# Swapping side chains on a nanobody against a DUF1871 family protein

The target is a DUF1871 family protein from Bacillaceae, and the chain used here may be only one domain of it.

Target sequence: MEKGAIYTHFPQGCVLIAYKEEINMERSANNVVTKHVNNWDPELLLEMGAPDDEYEFEIERITKEISRCQDEIEVAEVIKDIFDDSFGRDFPLEECLEIAKKIWVNLHN

The site combines helix and loop. Acidic residues (E43, D53, E54, E56, E58, D85) lie near greasy ones (L45, M48, F57, F87), with a small-residue loop at G49, A50 and P51 and one nearby positive charge, R61.

The binder is a nanobody, a single antibody domain, that reaches the site with two loops, CDR1 and CDR3. Numbering runs straight along each chain.

Starting binder: QVQLQESGGGLVMTGGSLRLSCAVSGRIKRQLSMAWFRQAPGKEREFVSGMNASGDETYSADSVKDRFTISRDKTKNTVYLQMNSLKPEDTAVYYCAAILFRSANGIYNEGLYAYWGQGTQVTVSS

Structures and outcomes alike are computed, not measured: a structure prediction model is scored on how it sees each interface. Every trial swaps residues in the incumbent, the best design so far.

## Trial 1: F101S and G106F

Both positions are in CDR3. The binder's F101 packs against L45, M48, G49 and A50 of the target, while G106 has no steady contact. Relative to the incumbent, is the double variant predicted to be a tighter or a looser binder?

Tighter, by prediction, so it becomes the incumbent. F106 now covers M48, G49 and A50, and S101 hydrogen-bonds to E54. K29 gains a backbone pairing with D85, while L100 leaves L45. A likely reason is that the greasy patch keeps an aromatic partner while acidic E54 gains a polar one.

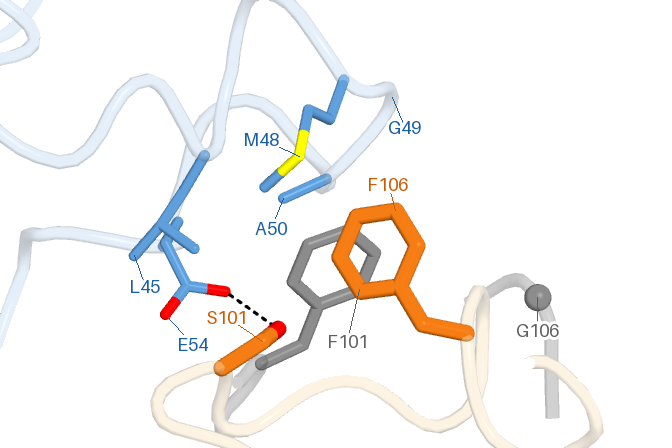
F101S and G106F near L45, M48, G49, A50 and E54, with the old side chains gray, the new ones orange and the target's residues blue. Throughout, dashed lines are the polar contacts of just the one model drawn; the text counts only contacts that most of the models share.

## Trial 2: I28T, S103D and N105Y

In CDR1, I28 packs on the target's F87. In CDR3, S103 rests on P51 and the N105 side chain hydrogen-bonds to the backbone of G49. If all three swaps were made, would you expect a stronger or a weaker binder?

Much weaker, the model predicts, and the incumbent stays. No trustworthy pose comes back, so there are no new contacts to read. One possible factor is D103, which adds negative charge to a binder facing an acidic site.

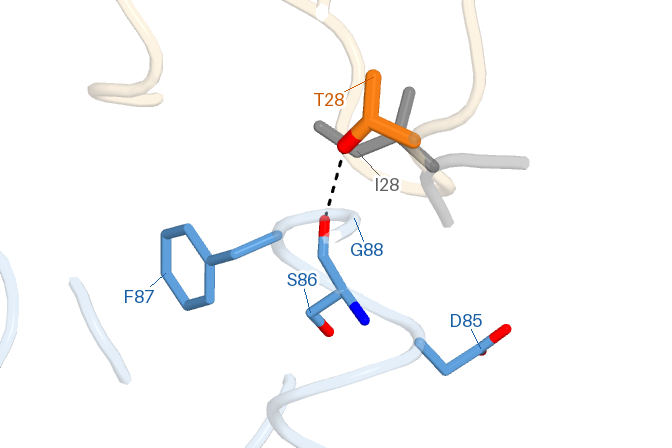
I28T beside D85, S86, F87 and G88 of the target.

## Trial 3: L100V, R102Y and N105S

All three are in CDR3. L100 now packs on F87, R102 hydrogen-bonds to E54 through its own backbone, and N105 holds the backbone of G49. If the binder carried these swaps, would its predicted binding get stronger?

No, it is predicted to weaken greatly, and the incumbent stays. Again the model settles on no reliable pose, so the contacts cannot say which swap matters. Losing the positive charge of R102 near so many acids may contribute.

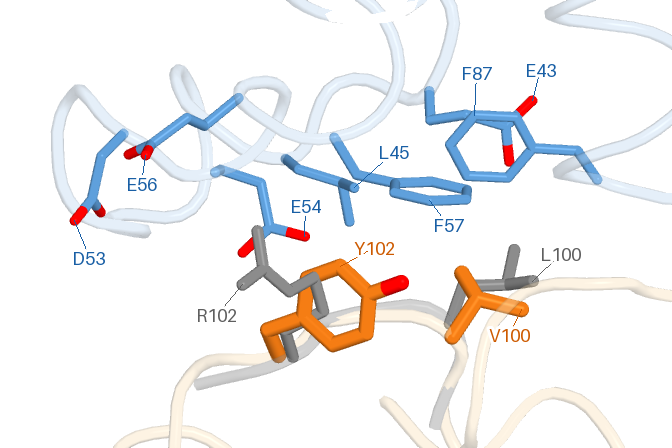
L100V and R102Y near E43, L45, D53, E54, E56, F57 and F87.

## Trial 4: I28G, K29R and L100K

I28 packs on F87. Its neighbor K29 packs on F57 and D85 and pairs backbone to backbone with D85. In CDR3, L100 also packs on F87. Would this trio be expected to tighten or loosen the grip on the target?

Tighten it, according to the prediction, and the trio is carried forward. K100 forms a salt bridge with E43, a natural match of opposite charges and the likeliest gain. G28 and R29 make only slight contact around D85 and S86, but R27 now packs on G88 and L112 on M48. The three swaps came together, so none can claim the credit.

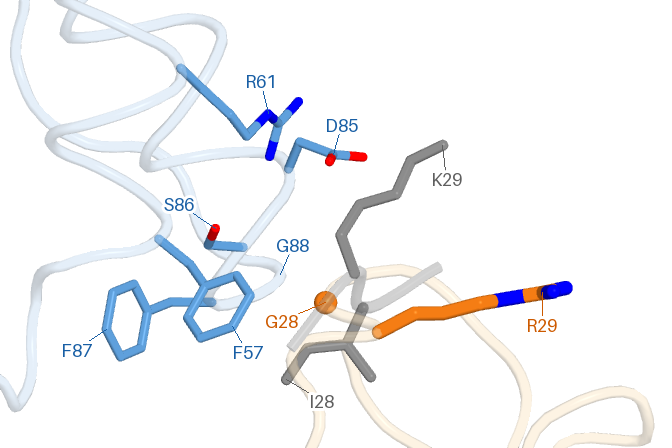
I28G and K29R near F57, R61, D85, S86, F87 and G88.

## Trial 5: R29T, I99S and Y113M

R29 only grazes D85 and S86. I99 and Y113, both in CDR3, have no steady contact with the target. Might this variant be expected to bind the target more poorly?

No; better binding is predicted, and this design becomes the incumbent. T29 pairs through its backbone with D85 and S86, and its side chain hydrogen-bonds to D85. S99 and M113 still touch nothing steadily, while R30 loses its packing on S86 and L112 its packing on M48. The small, polar threonine seems to suit this spot, though the other two swaps may also matter.

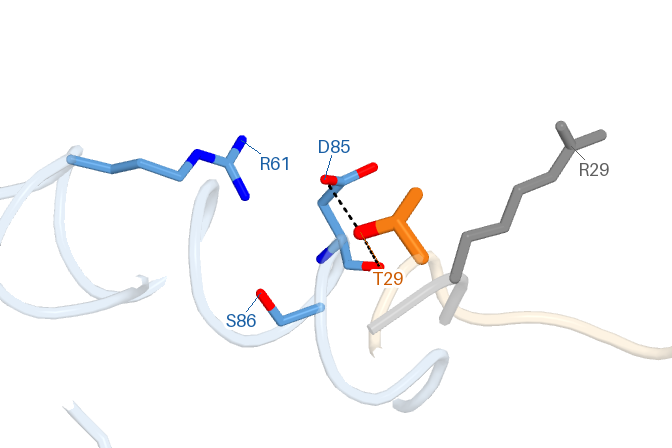
R29T beside R61, D85 and S86.

## Trial 6: T29R, K100L and N105S

T29 has its hydrogen bonds to D85 and S86, K100 its salt bridge with E43, and N105 its hold on the backbone of G49. Relative to the incumbent, is this variant predicted to be tighter or looser?

Looser, by prediction, and the incumbent stays. R29 does form a salt bridge with D85, but it also sits near R61, a like charge. L100 and S105 make only faint contacts. R30 regains S86, yet R27 leaves G88, and R102 loses both F57 and its side-chain bond to the backbone of E54. A plausible cost is that uncharged leucine cannot replace lysine opposite E43.

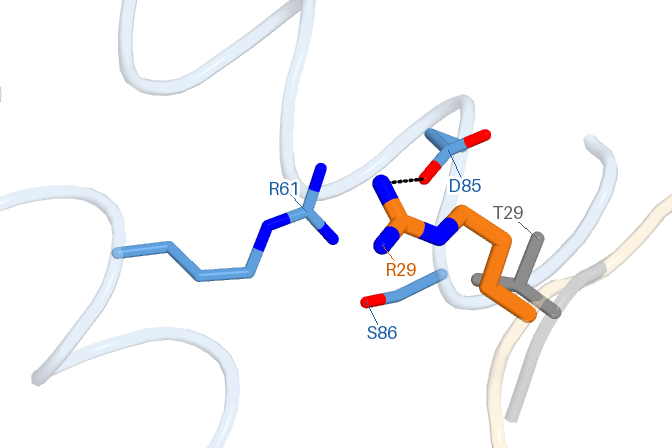
T29R beside R61, D85 and S86.

## Trial 7: T29R, S101F and L112Y

T29 starts with the same hydrogen bonds, S101 hydrogen-bonds to E54, and L112 merely brushes M48. If these swaps were made, would you call the predicted result a stronger or a weaker binder?

Weaker, the model suggests, so the incumbent stays. R29 bridges to D85 but again lies close to R61. F101 packs on L45, M48, A50 and E54, while Y112 finds no steady partner. K100 gives up E43 for M48, N105 loses G49, and R102 loses its side-chain bond to E54's backbone. R30 and S103 each gain a contact. Crowding two positive charges, R29 and R61, may be part of the cost.

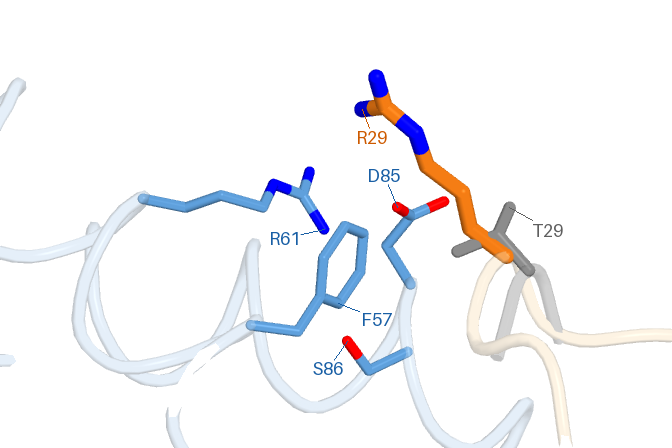
T29R near F57, R61, D85 and S86.

## Trial 8: K100T and F106R

K100 bridges to E43, and F106 packs on M48, G49 and A50. If the binder carried both swaps, would its predicted binding get stronger?

No, it is predicted to weaken sharply, and the incumbent stays. The whole pose changes. T100 barely meets R61 and S86, while R106 bridges to D85 with R61's like charge close by. Neither replacement keeps the original chemistry: threonine has no charge for E43, and arginine is a poor stand-in for a greasy ring.

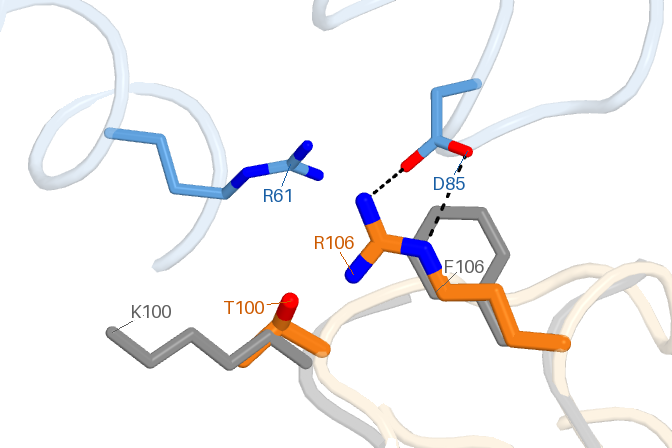
K100T and F106R near R61 and D85, with the old binder laid onto the new pose.

## Trial 9: T29N and F106Y

T29 hydrogen-bonds to D85 and S86, and F106 covers M48, G49 and A50. Would this pair be expected to tighten or loosen the grip?

Loosen it, and by a lot, in the model's estimate; the incumbent stays. N29 only skims F57 and D85. Y106 hydrogen-bonds to the backbone of L45 but no longer packs on the small-residue loop, and R102 loses F57 and its side-chain bond to E54's backbone. Tyrosine's added polar group may fit this greasy patch less well than plain phenylalanine.

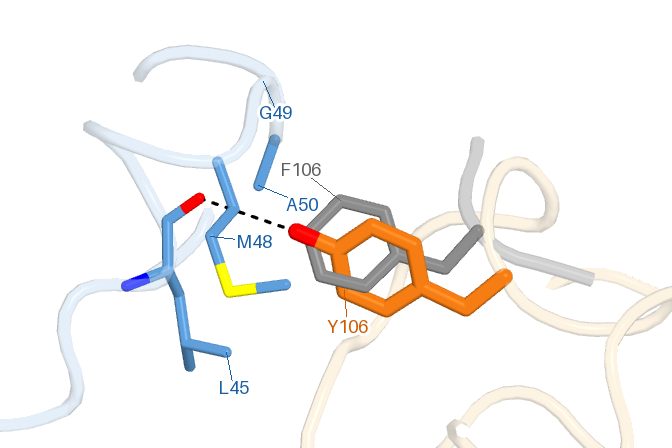
F106Y near L45, M48, G49 and A50.

## Trial 10: R102K and F106N

R102 is busy: its backbone and side chain both hydrogen-bond to E54, and its side chain also bridges to E56 and packs on F57. F106 keeps its greasy patch. Might this variant be expected to bind more poorly?

Yes, far poorer binding is predicted, and the incumbent stays. The pose shifts, with K102 now bridging to E58 and meeting S86 and F87, and N106 hydrogen-bonding to D85. K102 keeps its positive charge, so charge alone does not rescue this pair. Small, polar N106 probably cannot replace the phenylalanine's greasy cover.

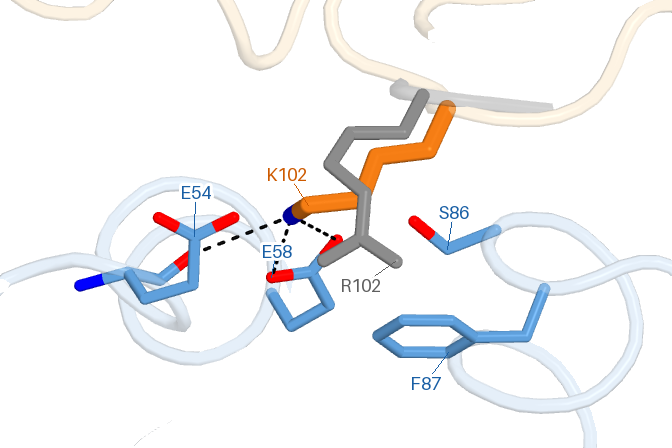
R102K near E54, E58, S86 and F87, with the old binder laid onto the new pose.

## Trial 11: R27P, G28Y and R30V

All three are in CDR1. R27 packs on G88 and hydrogen-bonds to its backbone, and G28 lightly touches D85 through G88. R30 bridges to E54 and E58, bonds to the backbones of E54 and S86, and packs on F87. Relative to the incumbent, is this variant predicted to be tighter or looser?

Much looser, by prediction, and the incumbent stays. P27 loses its contacts, Y28 packs on G88, and V30 keeps only packing on S86. The likeliest cost is charge: valine cannot pair with E54 and E58.

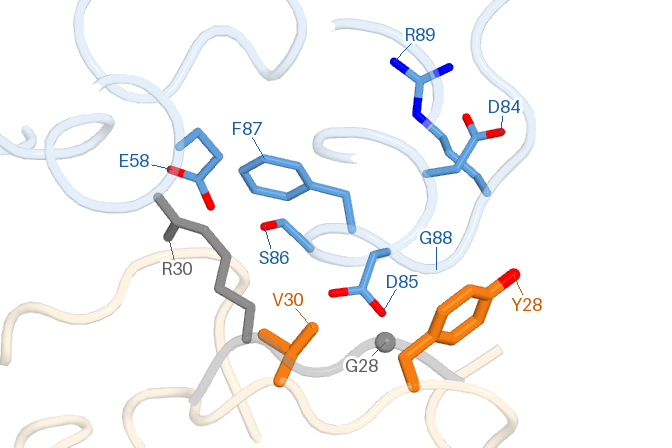
G28Y and R30V near E58, D84, D85, S86, F87, G88 and R89.

## Trial 12: T29D and R102S

T29 bonds to D85 and S86; R102 works on E54, E56 and F57. If both swaps were made, would the result be predicted stronger or weaker?

Far weaker, the model predicts, and the incumbent stays. D29 just grazes F57 and D85, and S102 keeps only its backbone bond to E54. R30 adds packing on F57 and S86, while F106 slips off G49. Both swaps remove something useful or add negative charge near acids, which may explain the drop.

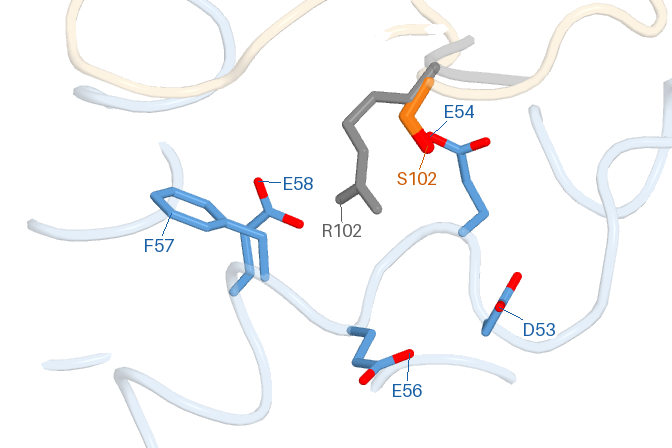
R102S near D53, E54, E56, F57 and E58.

## Trial 13: R30N, R102Y and S103R

R30 bridges to E54 and E58, R102 bridges to E56, and S103 packs on P51. If the binder carried all three, would its predicted binding get stronger?

No, a large weakening is predicted, and the incumbent stays. The model offers no dependable pose, so no new contacts can explain it. Two arginines that faced acids are gone, and the one added at 103 evidently does not make up for them.

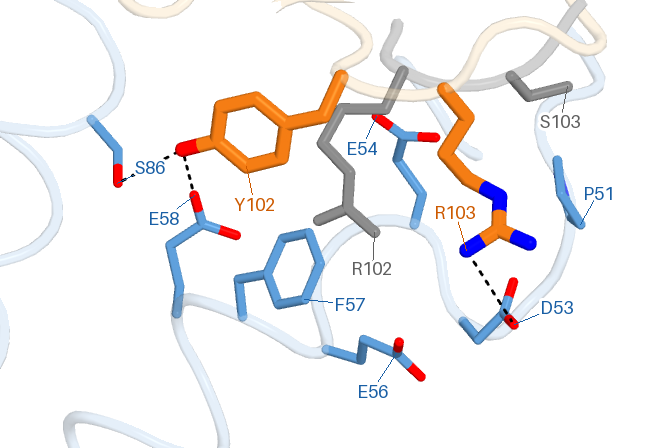
R102Y and S103R near P51, D53, E54, E56, F57, E58 and S86.

## Trial 14: T29K, R30K and N105M

T29 bonds to D85 and S86, R30 to E54, E58 and S86, and N105 to the backbone of G49. Would these swaps be expected to tighten or loosen the grip?

Loosen it greatly, by prediction; the incumbent stays. K30 keeps both salt bridges and packs widely, but loses its hydrogen bonds to the backbones of E54 and S86. K29 barely reaches F57 and D85. M105 packs on G49 and A50 but, being greasy, probably cannot replace asparagine's hydrogen bond. R27 and R102 also lose contacts.

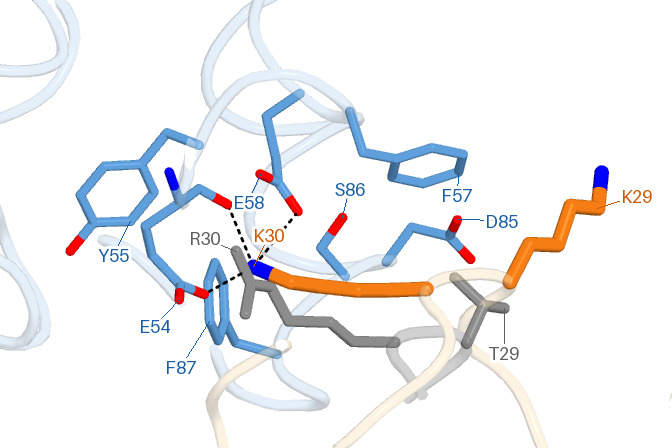
T29K and R30K near E54, Y55, F57, E58, D85, S86 and F87.

## Trial 15: G28E and T29A

G28 lightly touches D85 through G88, and T29 holds D85 and S86. Might this variant be expected to bind more poorly?

Yes, much poorer binding is predicted, and the incumbent stays. E28 finds no steady partner, and A29 packs on F57 instead. Q1 and R30 pick up contacts, but R102 loses F57 and F106 loses G49. Alanine has no polar group to bond with D85, a likely part of the loss.

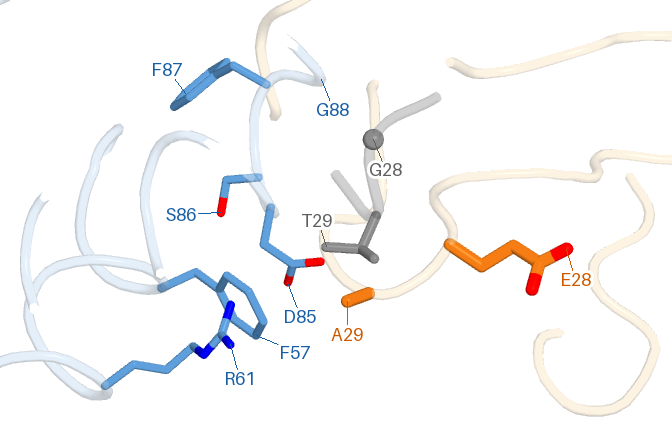
G28E and T29A near F57, R61, D85, S86, F87 and G88.

## Trial 16: G28A and S103L

G28 makes its light contacts, and S103 packs on P51. Relative to the incumbent, is this variant predicted to be tighter or looser?

Much looser, in the prediction, and the incumbent stays. Yet A28 packs on F87, L103 still packs on P51, and T29 and R30 add packing. The one listed loss is N105's bond to G49, which hardly explains so large a drop.

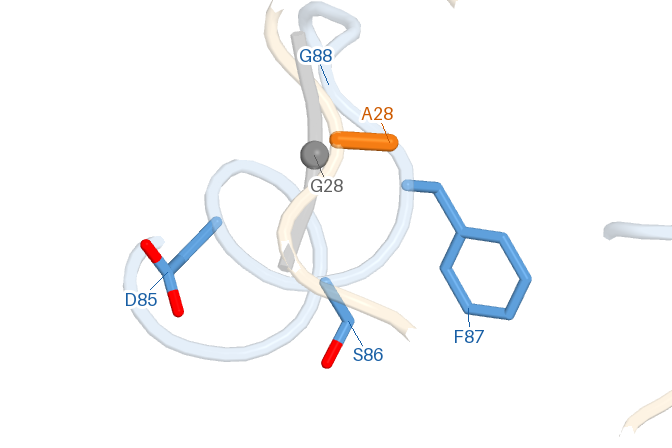
G28A near D85, S86, F87 and G88.

## Trial 17: G28L and R102I

G28 again makes only light contacts, while R102 serves E54, E56 and F57. If both were swapped, would you expect a stronger or a weaker binder?

Far weaker, the model predicts, and the incumbent stays. L28 has no steady contact. I102 keeps its backbone bond to E54 and packs there, but the bridge to E56 is gone, as expected for an uncharged side chain.

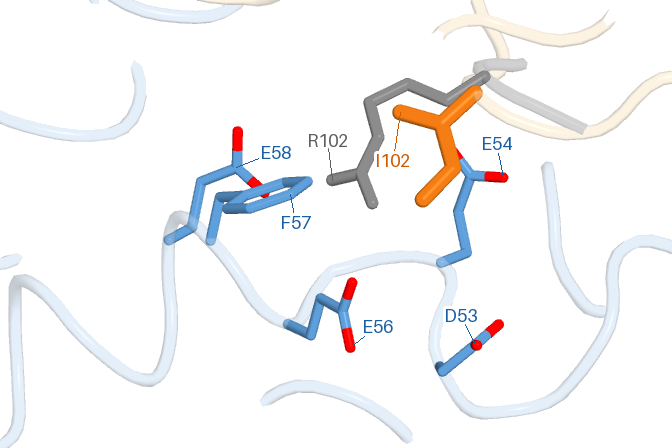
R102I near D53, E54, E56, F57 and E58.

## The design that comes out ahead

The best design overall is the one from trial 5. It differs from the start by I28G, K29T, I99S, L100K, F101S, G106F and Y113M, and is predicted to bind far better. Confidence in its modelled interface is moderate.

Final binder: QVQLQESGGGLVMTGGSLRLSCAVSGRGTRQLSMAWFRQAPGKEREFVSGMNASGDETYSADSVKDRFTISRDKTKNTVYLQMNSLKPEDTAVYYCAASKSRSANFIYNEGLMAYWGQGTQVTVSS

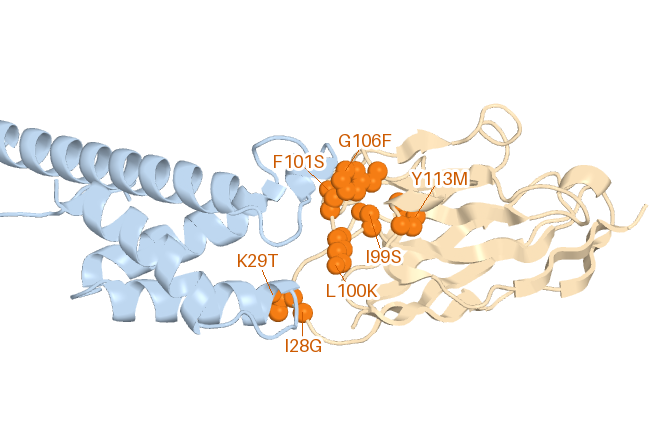
The whole final complex, with the target pale blue, the binder pale orange and the side chains that differ from the start shown as orange spheres.

## What this target wants from a binder

Every trial combined swaps, so these lessons are what the predictions favor, not proven effects of single residues.

The acidic stretch favors positive charge in the right places. R30 serves E54 and E58, R102 serves E54 and E56, and K100 serves E43. Every trial that replaces one of these three in the final design is predicted to do worse. Even lysine at 30 or 102 appears in losing sets, so arginine's particular contacts may matter as well as its charge.

The patch at M48, G49 and A50 favors a phenylalanine at 106; arginine, tyrosine and asparagine all appear in losing combinations. Nearby, a small polar S101 suits E54, and N105 seems worth keeping for its bond to G49's backbone.

Around D85 and S86, threonine at 29 looks best. Asparagine, aspartate, lysine, alanine and arginine there all belong to weaker predicted designs, and arginine also comes close to R61. Glycine at 28 touches little, yet every set that replaces it falls far behind, for reasons the contacts leave open.

Avoid, then, stripping positive charge from 30, 100 or 102, putting polar or charged groups at 106, and adding negative charge beside the acids. And treat a new contact with caution: several losing variants gained some.